Researcher: The target is a phosphopantetheine-containing protein from Cyanophyceae: MMLSLEQIQQKSHDVVLEVLPNVTSEELEYDTDLFSIGLDSITAMSLVLTLQETFEVAFETSEISFDNFRTLGNIVELIEKKYTGLSQDAESLSAVN

The starting antibody Fv, numbered sequentially along each chain, is: VH: EVKLEESGGGLVQPGGSMKLSCAASGFDFGKYAMDWVRQSPEKGLEWVAEINIKSFDYAIHYAESVKGRFTVSRDDSKSSVYLQMNSLRAEDTGIYYCSGGYFTYWGQGTLVTVSA VL: QVVLTQSPGIMSASPGEKVTITCSASSSLISVYWFQQKPGTSPKLWIYSTSKLISGVPARFRGSGSGTSYSLTISRMEAEDAATYYCQQFSKSPPTFGGGTKLEIK

This is the structural model for those sequences.
Amino acid sequence: MMLSLEQIQQKSHDVVLEVLPNVTSEELEYDTDLFSIGLDSITAMSLVLTLQETFEVAFETSEISFDNFRTLGNIVELIEKKYTGLSQDAESLSAVN
Amino acid sequence: EVKLEESGGGLVQPGGSMKLSCAASGFDFGKYAMDWVRQSPEKGLEWVAEINIKSFDYAIHYAESVKGRFTVSRDDSKSSVYLQMNSLRAEDTGIYYCSGGYFTYWGQGTLVTVSA
Amino acid sequence: QVVLTQSPGIMSASPGEKVTITCSASSSLISVYWFQQKPGTSPKLWIYSTSKLISGVPARFRGSGSGTSYSLTISRMEAEDAATYYCQQFSKSPPTFGGGTKLEIK
Repeated sequence: MMLSLEQIQQKSHDVVLEVLPNVTSEELEYDTDLFSIGLDSITAMSLVLTLQETFEVAFETSEISFDNFRTLGNIVELIEKKYTGLSQDAESLSAVN
Repeated sequence: EVKLEESGGGLVQPGGSMKLSCAASGFDFGKYAMDWVRQSPEKGLEWVAEINIKSFDYAIHYAESVKGRFTVSRDDSKSSVYLQMNSLRAEDTGIYYCSGGYFTYWGQGTLVTVSA
Repeated sequence: QVVLTQSPGIMSASPGEKVTITCSASSSLISVYWFQQKPGTSPKLWIYSTSKLISGVPARFRGSGSGTSYSLTISRMEAEDAATYYCQQFSKSPPTFGGGTKLEIK
């Protein structure tokens, strides 16, 4: 495991500022609603693609949702799940249940 | 089924060397960072080393207690991770686990005993 | 590095008793993970992201907490729950584990 959760948080923070260049670091807190500071469907697509590149992950279609990308906290949790592989195990068990 | 299997442990004198191996199956080995964790009665569970995947340039990190003495490596073609341990000390005694996916998957462990 | 202090170190509980194990961190964390270990076996991931149960973990288990204070609770102790429980963090580098809580059946 290379990235700590705080490192994932910092990299995600930097990606958000790249995708939303008019947002300042001071406006962007862990629980800030990204849609309230300028995220829309076009910039959300850019966010998803840039996060995939930054973290070397591929998001499933079911993972691409407003709730998963609403805050930095949501993004951190999503990346955590991709690195642990728990999303694969959880999704498989949900399909059975 | 995910399976991790460590091997190479045994008895060694202080100052000696030993190489541990971990063979993985049942998951996409090349997509996950791999870690070594050891366990002893005195210190409990202690992270030892990690090696990342190719896209992160196989970046390596060590616990301070083993830095300069231990070397971690991986061979993606064999789905294997290794721990070369040199200049062994009594406090290195423990069960050594191979772990992957942010400590989600664990092997059964291999015992390393460092005793005069 | 982050020190995780578990309490108690050892405890016994009778079948049906509520069990609470605590994990205190030397600095604020995003989350903790809990592992169960039975003698002669490796640790098993039991609870992830503070409160989420691994598939197959009985619903009597609960994880909770935030900041520097976290806990694992068993609503009704069962004999099979006798094990050592470890908390663990990778919110900050390096990853660290608690000292463990040995839970025995009475």

Modeller: Every structure and binding outcome here is a computed prediction, not a measurement.

Researcher: Weaker or stronger: the binder with heavy T104Q and light S49R?

Modeller: Predicted weaker, so the starting design remains the parent. Heavy Q104 keeps the hydrogen bond to target T84's backbone, and light R49 trades a hydrogen bond to target E80 for a salt bridge. But light K52 loses its salt bridge to target E77, perhaps because the arginine crowds that acidic patch.

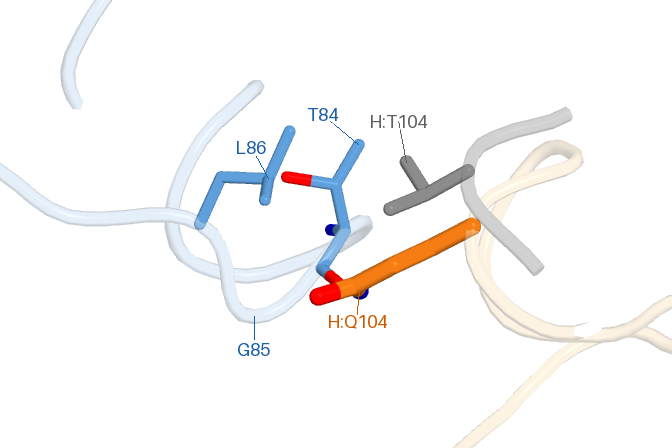
Heavy T104Q, with the old side chain gray, the new one orange and target T84, G85 and L86 blue. Only one of the repeated predictions is pictured each time, with dashes for its possible hydrogen bonds; a bond that most other predictions lack is treated as absent in the text.

Researcher: Do light S31P and F90R compromise binding relative to the parent?

Modeller: Yes, severely, in the prediction, and the complex has no reliable arrangement. Light F90, in CDR-L3, lies against target L5, a hydrophobic neighbour ill suited to arginine. Light S31 only grazes the target, though proline could distort its loop.

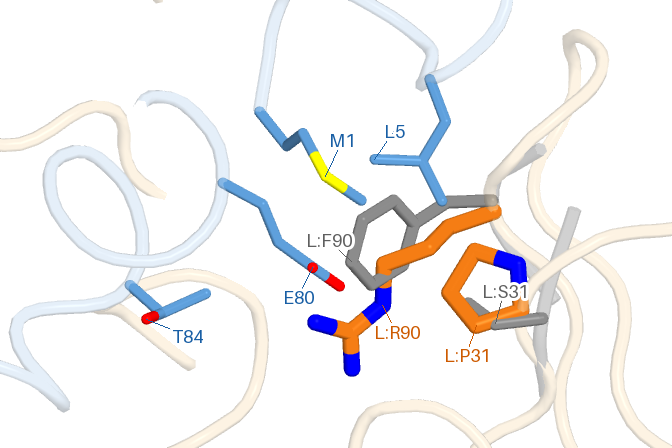
Light F90R and S31P overlaid on the parent's pose, with target M1, L5, E80 and T84.

Researcher: Would you expect light Y48K and S93D to loosen the hold?

Modeller: Yes, the predicted hold is far looser, with no dependable placement. Light Y48 is a framework residue resting against target L86, and lysine would replace its ring with a charge. Light S93 makes little contact, but its swap could contribute too.

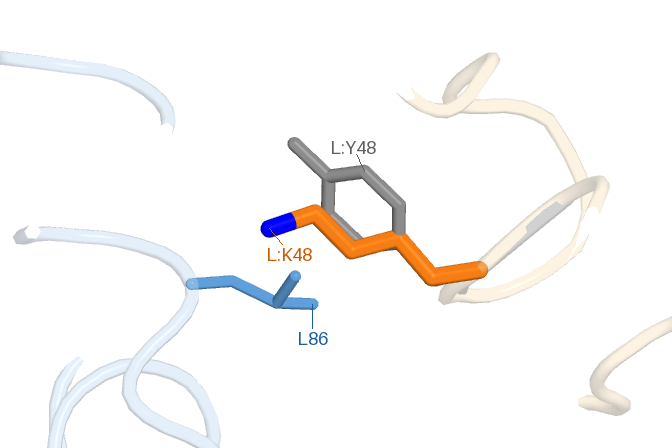
Light Y48K overlaid on the parent's pose, with target L86.

Researcher: Weaker or stronger with heavy Y102F and light F90A?

Modeller: Much weaker as modelled, and the docking is uncertain. Heavy Y102, in CDR-H3, hydrogen-bonds to target L3's backbone and contacts target Y83 and T84. Phenylalanine removes its hydroxyl, while light A90 removes the ring against target L5. Either loss might matter.

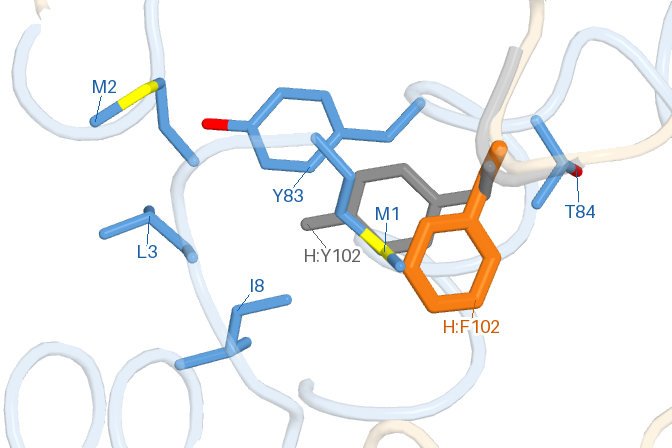
Heavy Y102F overlaid on the parent's pose, with target L3, Y83 and T84.

Researcher: Does heavy Y102T alone compromise binding?

Modeller: No, it's a predicted improvement and becomes the parent. Threonine gives up the bond to target L3, bonds to target Y83's backbone instead, and contacts target M1 and T84. Heavy N52, I53 and F56 also gain contact with target M2. The smaller side chain may let the target's N-terminus settle against CDR-H2.

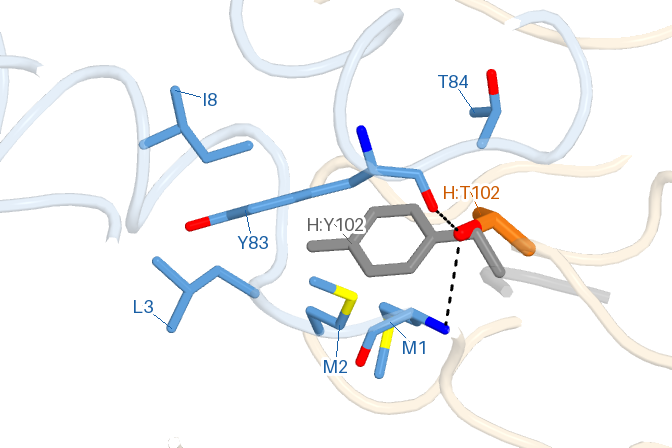
Heavy Y102T, with target M1, M2, L3, Y83 and T84.

Researcher: Would heavy Y32F with light S91Q loosen the hold?

Modeller: Yes, the computed hold loosens greatly. Heavy F32 retains the contacts with target Y83 and G85, and light Q91 keeps the backbone bond to target E6. However, light F90 loses its backbone bond to target L5, and light I30 leaves target L5 and E6. That suggests the light chain's grip is disturbed.

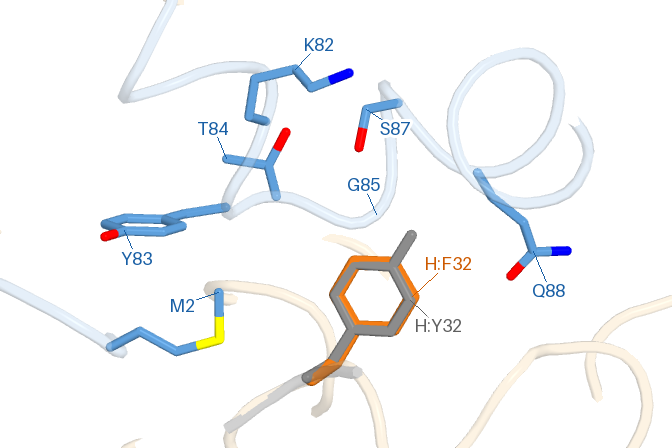
Heavy Y32F, with target Y83, T84 and G85.

Researcher: Weaker or stronger with light S91D?

Modeller: Far weaker by prediction, with no trustworthy complex. Light S91 hydrogen-bonds to target E6, backbone to backbone. Such a close approach may leave little room for a bigger side chain, and aspartate also brings a like charge toward that glutamate.

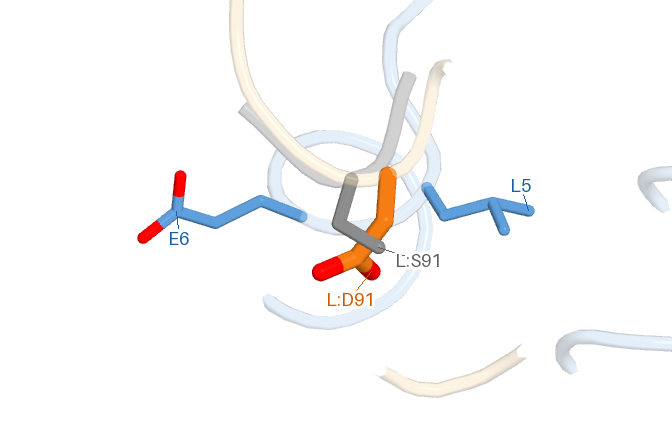
Light S91D, with target L5 and E6.

Researcher: Does light S91Q on its own compromise binding?

Modeller: Yes, heavily, and the prediction finds no settled position. Glutamine is neutral, so charge alone cannot explain the trouble beside target E6, and size looks likelier. This swap could also account for the earlier loss alongside heavy Y32F.

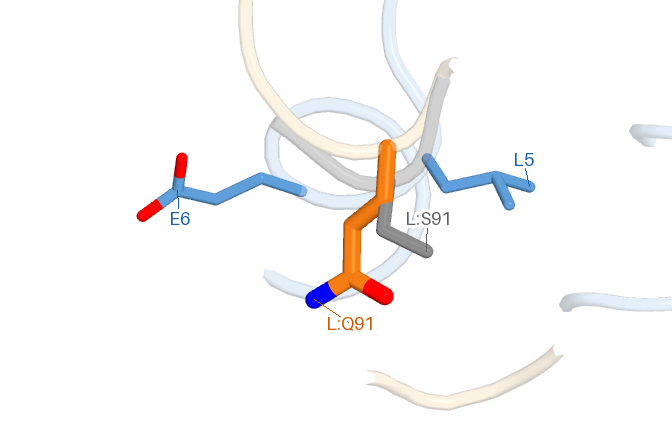
Light S91Q, with target L5 and E6.

Researcher: Would you expect light Y48T and F90M to loosen the hold?

Modeller: Yes, a large loosening is predicted, leaving the placement unclear. Light Y48 covers target L86, and light F90 meets target M1 and L5. Shorter threonine and flexible methionine may not replace those broad rings, though I cannot apportion the loss.

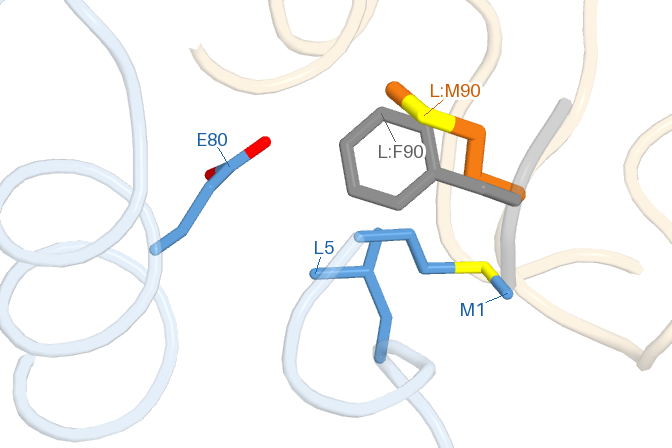
Light F90M overlaid on the parent's pose, with target M1, L5 and E80.

Researcher: Weaker or stronger with heavy Y32V and light S91F?

Modeller: Predicted much weaker, without a credible docking. Valine removes the ring that heavy Y32 sets against target Y83 and G85, while phenylalanine adds bulk beside the backbone bond to target E6. Both are plausible causes.

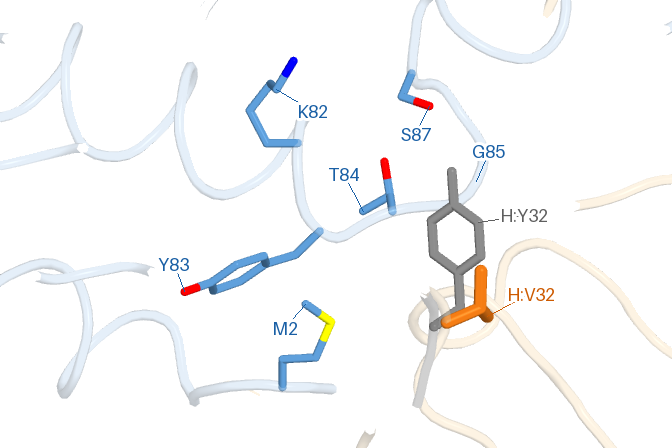
Heavy Y32V overlaid on the parent's pose, with target Y83, T84 and G85.

Researcher: Does heavy G101T compromise binding?

Modeller: No, it roughly matches the parent in the prediction, and is not kept. The glycine's backbone bond to target G85 gives way to contact with target T84 and a bond to its backbone. Meanwhile heavy T102 loses its bond to target Y83, so gains and losses seem to cancel.

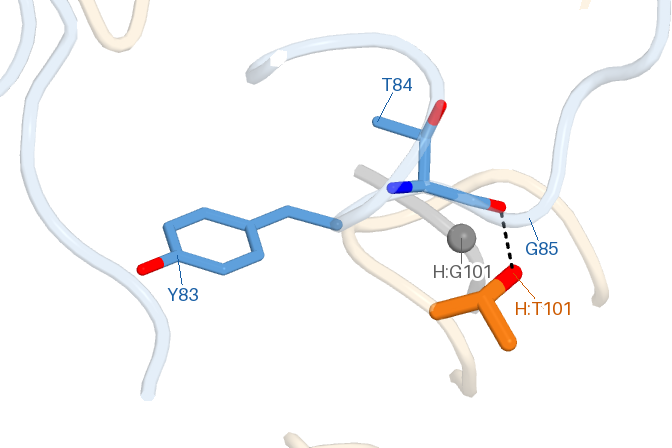
Heavy G101T, with target Y83, T84 and G85.

Researcher: Would heavy K31N with light S91F loosen the hold?

Modeller: Yes, sharply, as modelled, and no arrangement is convincing. Heavy K31 only brushes target M2. Given the other swaps at light 91, I suspect the phenylalanine beside target E6, although this step does not isolate it.

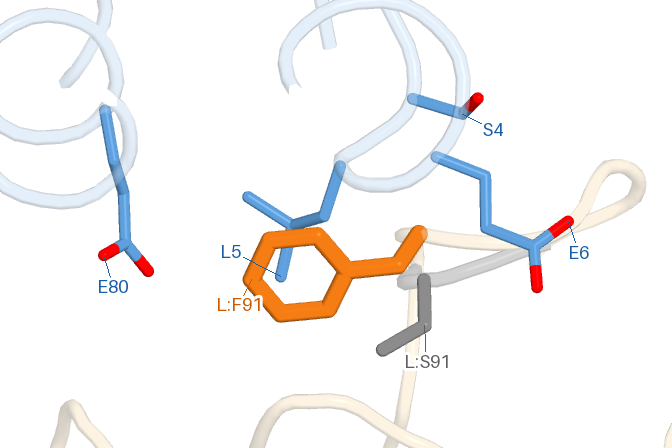
Light S91F overlaid on the parent's pose, with target S4, L5 and E6.

Researcher: Weaker or stronger with light Y33V and K92H?

Modeller: Far weaker in the prediction, with the complex unresolved. Light Y33 hydrogen-bonds to target E80, and light K92 forms a salt bridge with target E6. Valine has no hydroxyl and histidine is mostly neutral, so both acids probably lose a partner.

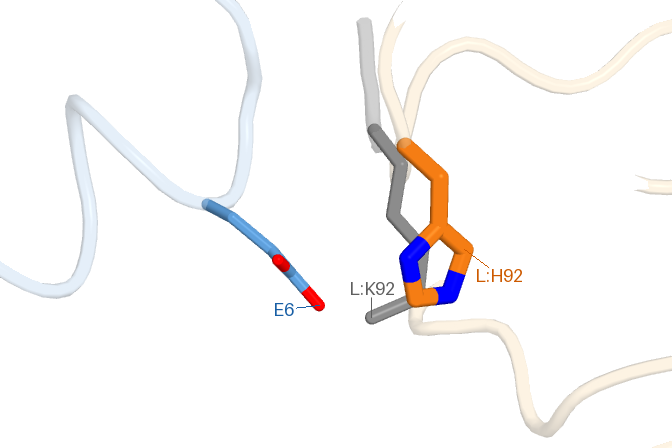
Light K92H overlaid on the parent's pose, with target E6.

Researcher: Do heavy T104K and light F90W compromise binding?

Modeller: No, they improve predicted binding, and both enter the parent. Light W90 keeps the backbone bond to target L5 and spreads across target M2, L3, S4, L5, I8, E80 and T84. Heavy K104 stays against target L86 but loses threonine's bond to target G85. The larger ring may fill the space between the target's helices, though neither swap appears alone.

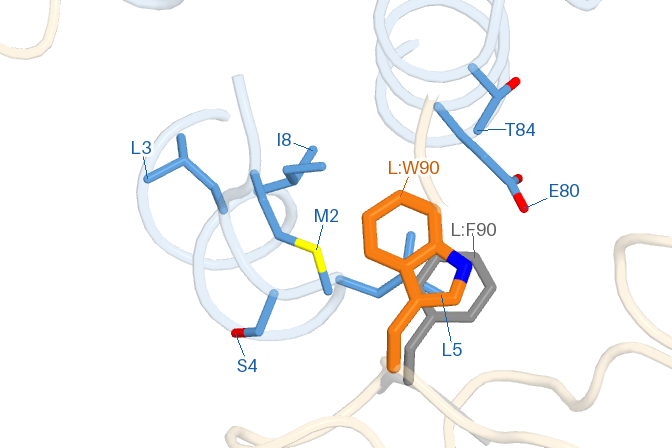
Light F90W, with target M2, L3, S4, L5, I8, E80 and T84.

Researcher: Would you expect light K92Q and P95L to loosen the hold?

Modeller: Yes, the expected hold is much looser. Light Q92 still hydrogen-bonds to target E6, but the salt bridge is gone. Light L95 gives up proline's contact with target M2 and hardly reaches target M1. Lost charge or a changed CDR-L3 shape could be responsible.

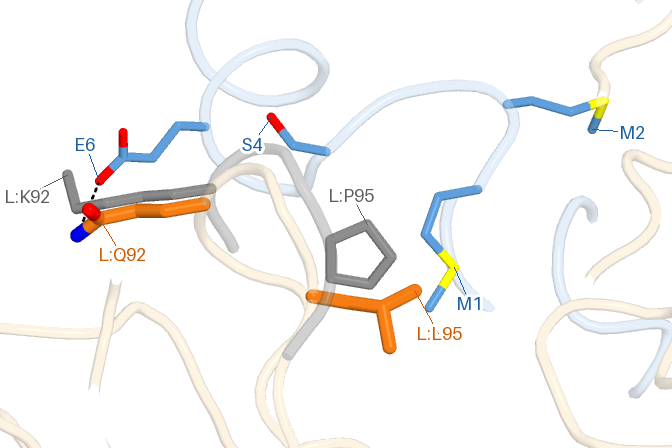
Light K92Q and P95L, with target M1, M2, S4 and E6.

Researcher: Weaker or stronger with heavy G101T and light K52Y?

Modeller: Computed to be weaker. Heavy T101 again bonds to target T84's backbone, where glycine now makes little contact. Light Y52 replaces the salt bridge to target E77 with a hydrogen bond. Heavy G101T was neutral in an earlier parent, so the lost charge is the likelier cause.

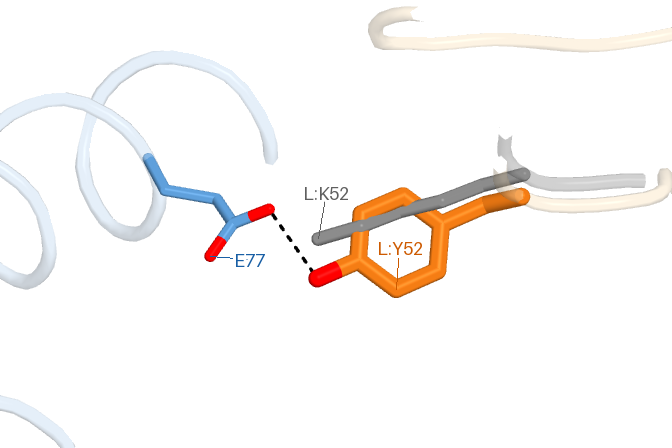
Light K52Y, with target E77.

Researcher: Do heavy Y105L and light S91M compromise binding?

Modeller: Yes, markedly, and the predicted placement is unreliable. Heavy Y105 only skims target G85, whereas methionine is another enlargement beside the backbone bond to target E6. Crowding there fits the earlier steps, but the heavy swap cannot be excluded.

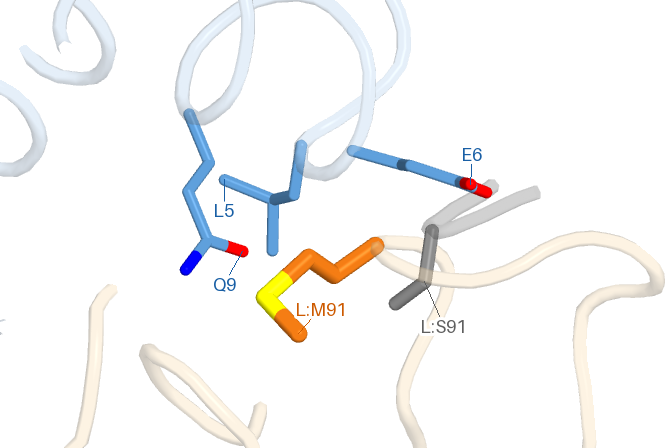
Light S91M, with target L5, E6 and Q9.

Researcher: Would heavy K104T with heavy Y105T loosen the hold?

Modeller: No, they tighten the predicted hold, and both are kept. The binder shifts, and the restored heavy T104 bonds to target T84's backbone and adds target L93 and S94 to its L86 contact. Heavy T105 makes little contact itself, but heavy V2, F27 and Y32 now gather around target L93, while light W90 leaves target E80 and T84. Removing the tyrosine may make room for the target's tail, although the swaps' effects are not separated.

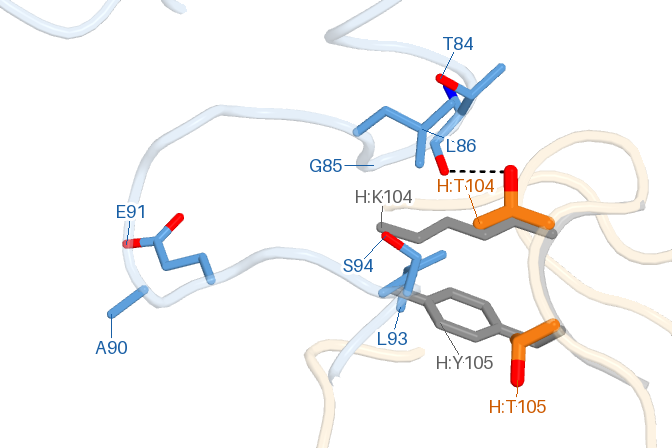
Heavy K104T and Y105T, with target T84, G85, L86, L93 and S94.

Researcher: Which design is best overall?

Modeller: This last one, with heavy Y102T, heavy Y105T and light F90W. It has a confidently modelled interface and far better predicted binding than the start. Its sequence is: VH: EVKLEESGGGLVQPGGSMKLSCAASGFDFGKYAMDWVRQSPEKGLEWVAEINIKSFDYAIHYAESVKGRFTVSRDDSKSSVYLQMNSLRAEDTGIYYCSGGTFTTWGQGTLVTVSA VL: QVVLTQSPGIMSASPGEKVTITCSASSSLISVYWFQQKPGTSPKLWIYSTSKLISGVPARFRGSGSGTSYSLTISRMEAEDAATYYCQQWSKSPPTFGGGTKLEIK

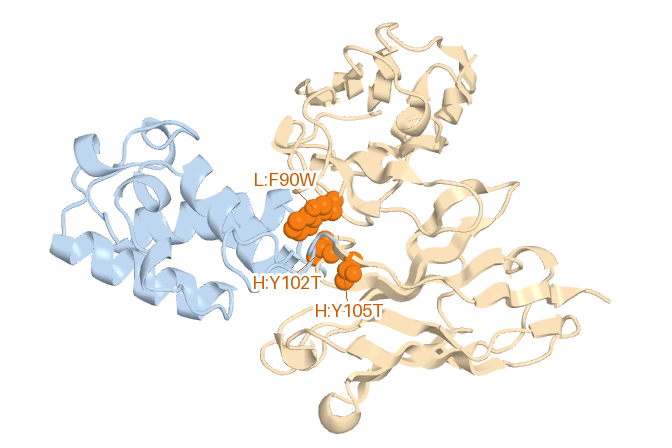
The whole final complex, with the target pale blue, the binder pale orange and side chains that differ from the start as orange spheres.

Researcher: What does this target want from a binder?

Modeller: The predictions favor a close fit of CDR-L3 against the target's first helix: a large aromatic at light 90 for target L5 and I8, a small serine at light 91, and lysine at light 92 for target E6. Light Y33 and S49 offer hydroxyls to target E80, and light K52 offers a positive charge to target E77. Light Y48 covers target L86, and heavy Y32 meets target Y83 and L93. In CDR-H3, the favored design has compact threonines at heavy 102, 104 and 105.

The clearest thing to avoid is a larger side chain at light 91. The predictions also disfavor removing the rings at light 48 and 90 or the charges at light 52 and 92, though that evidence comes from paired swaps.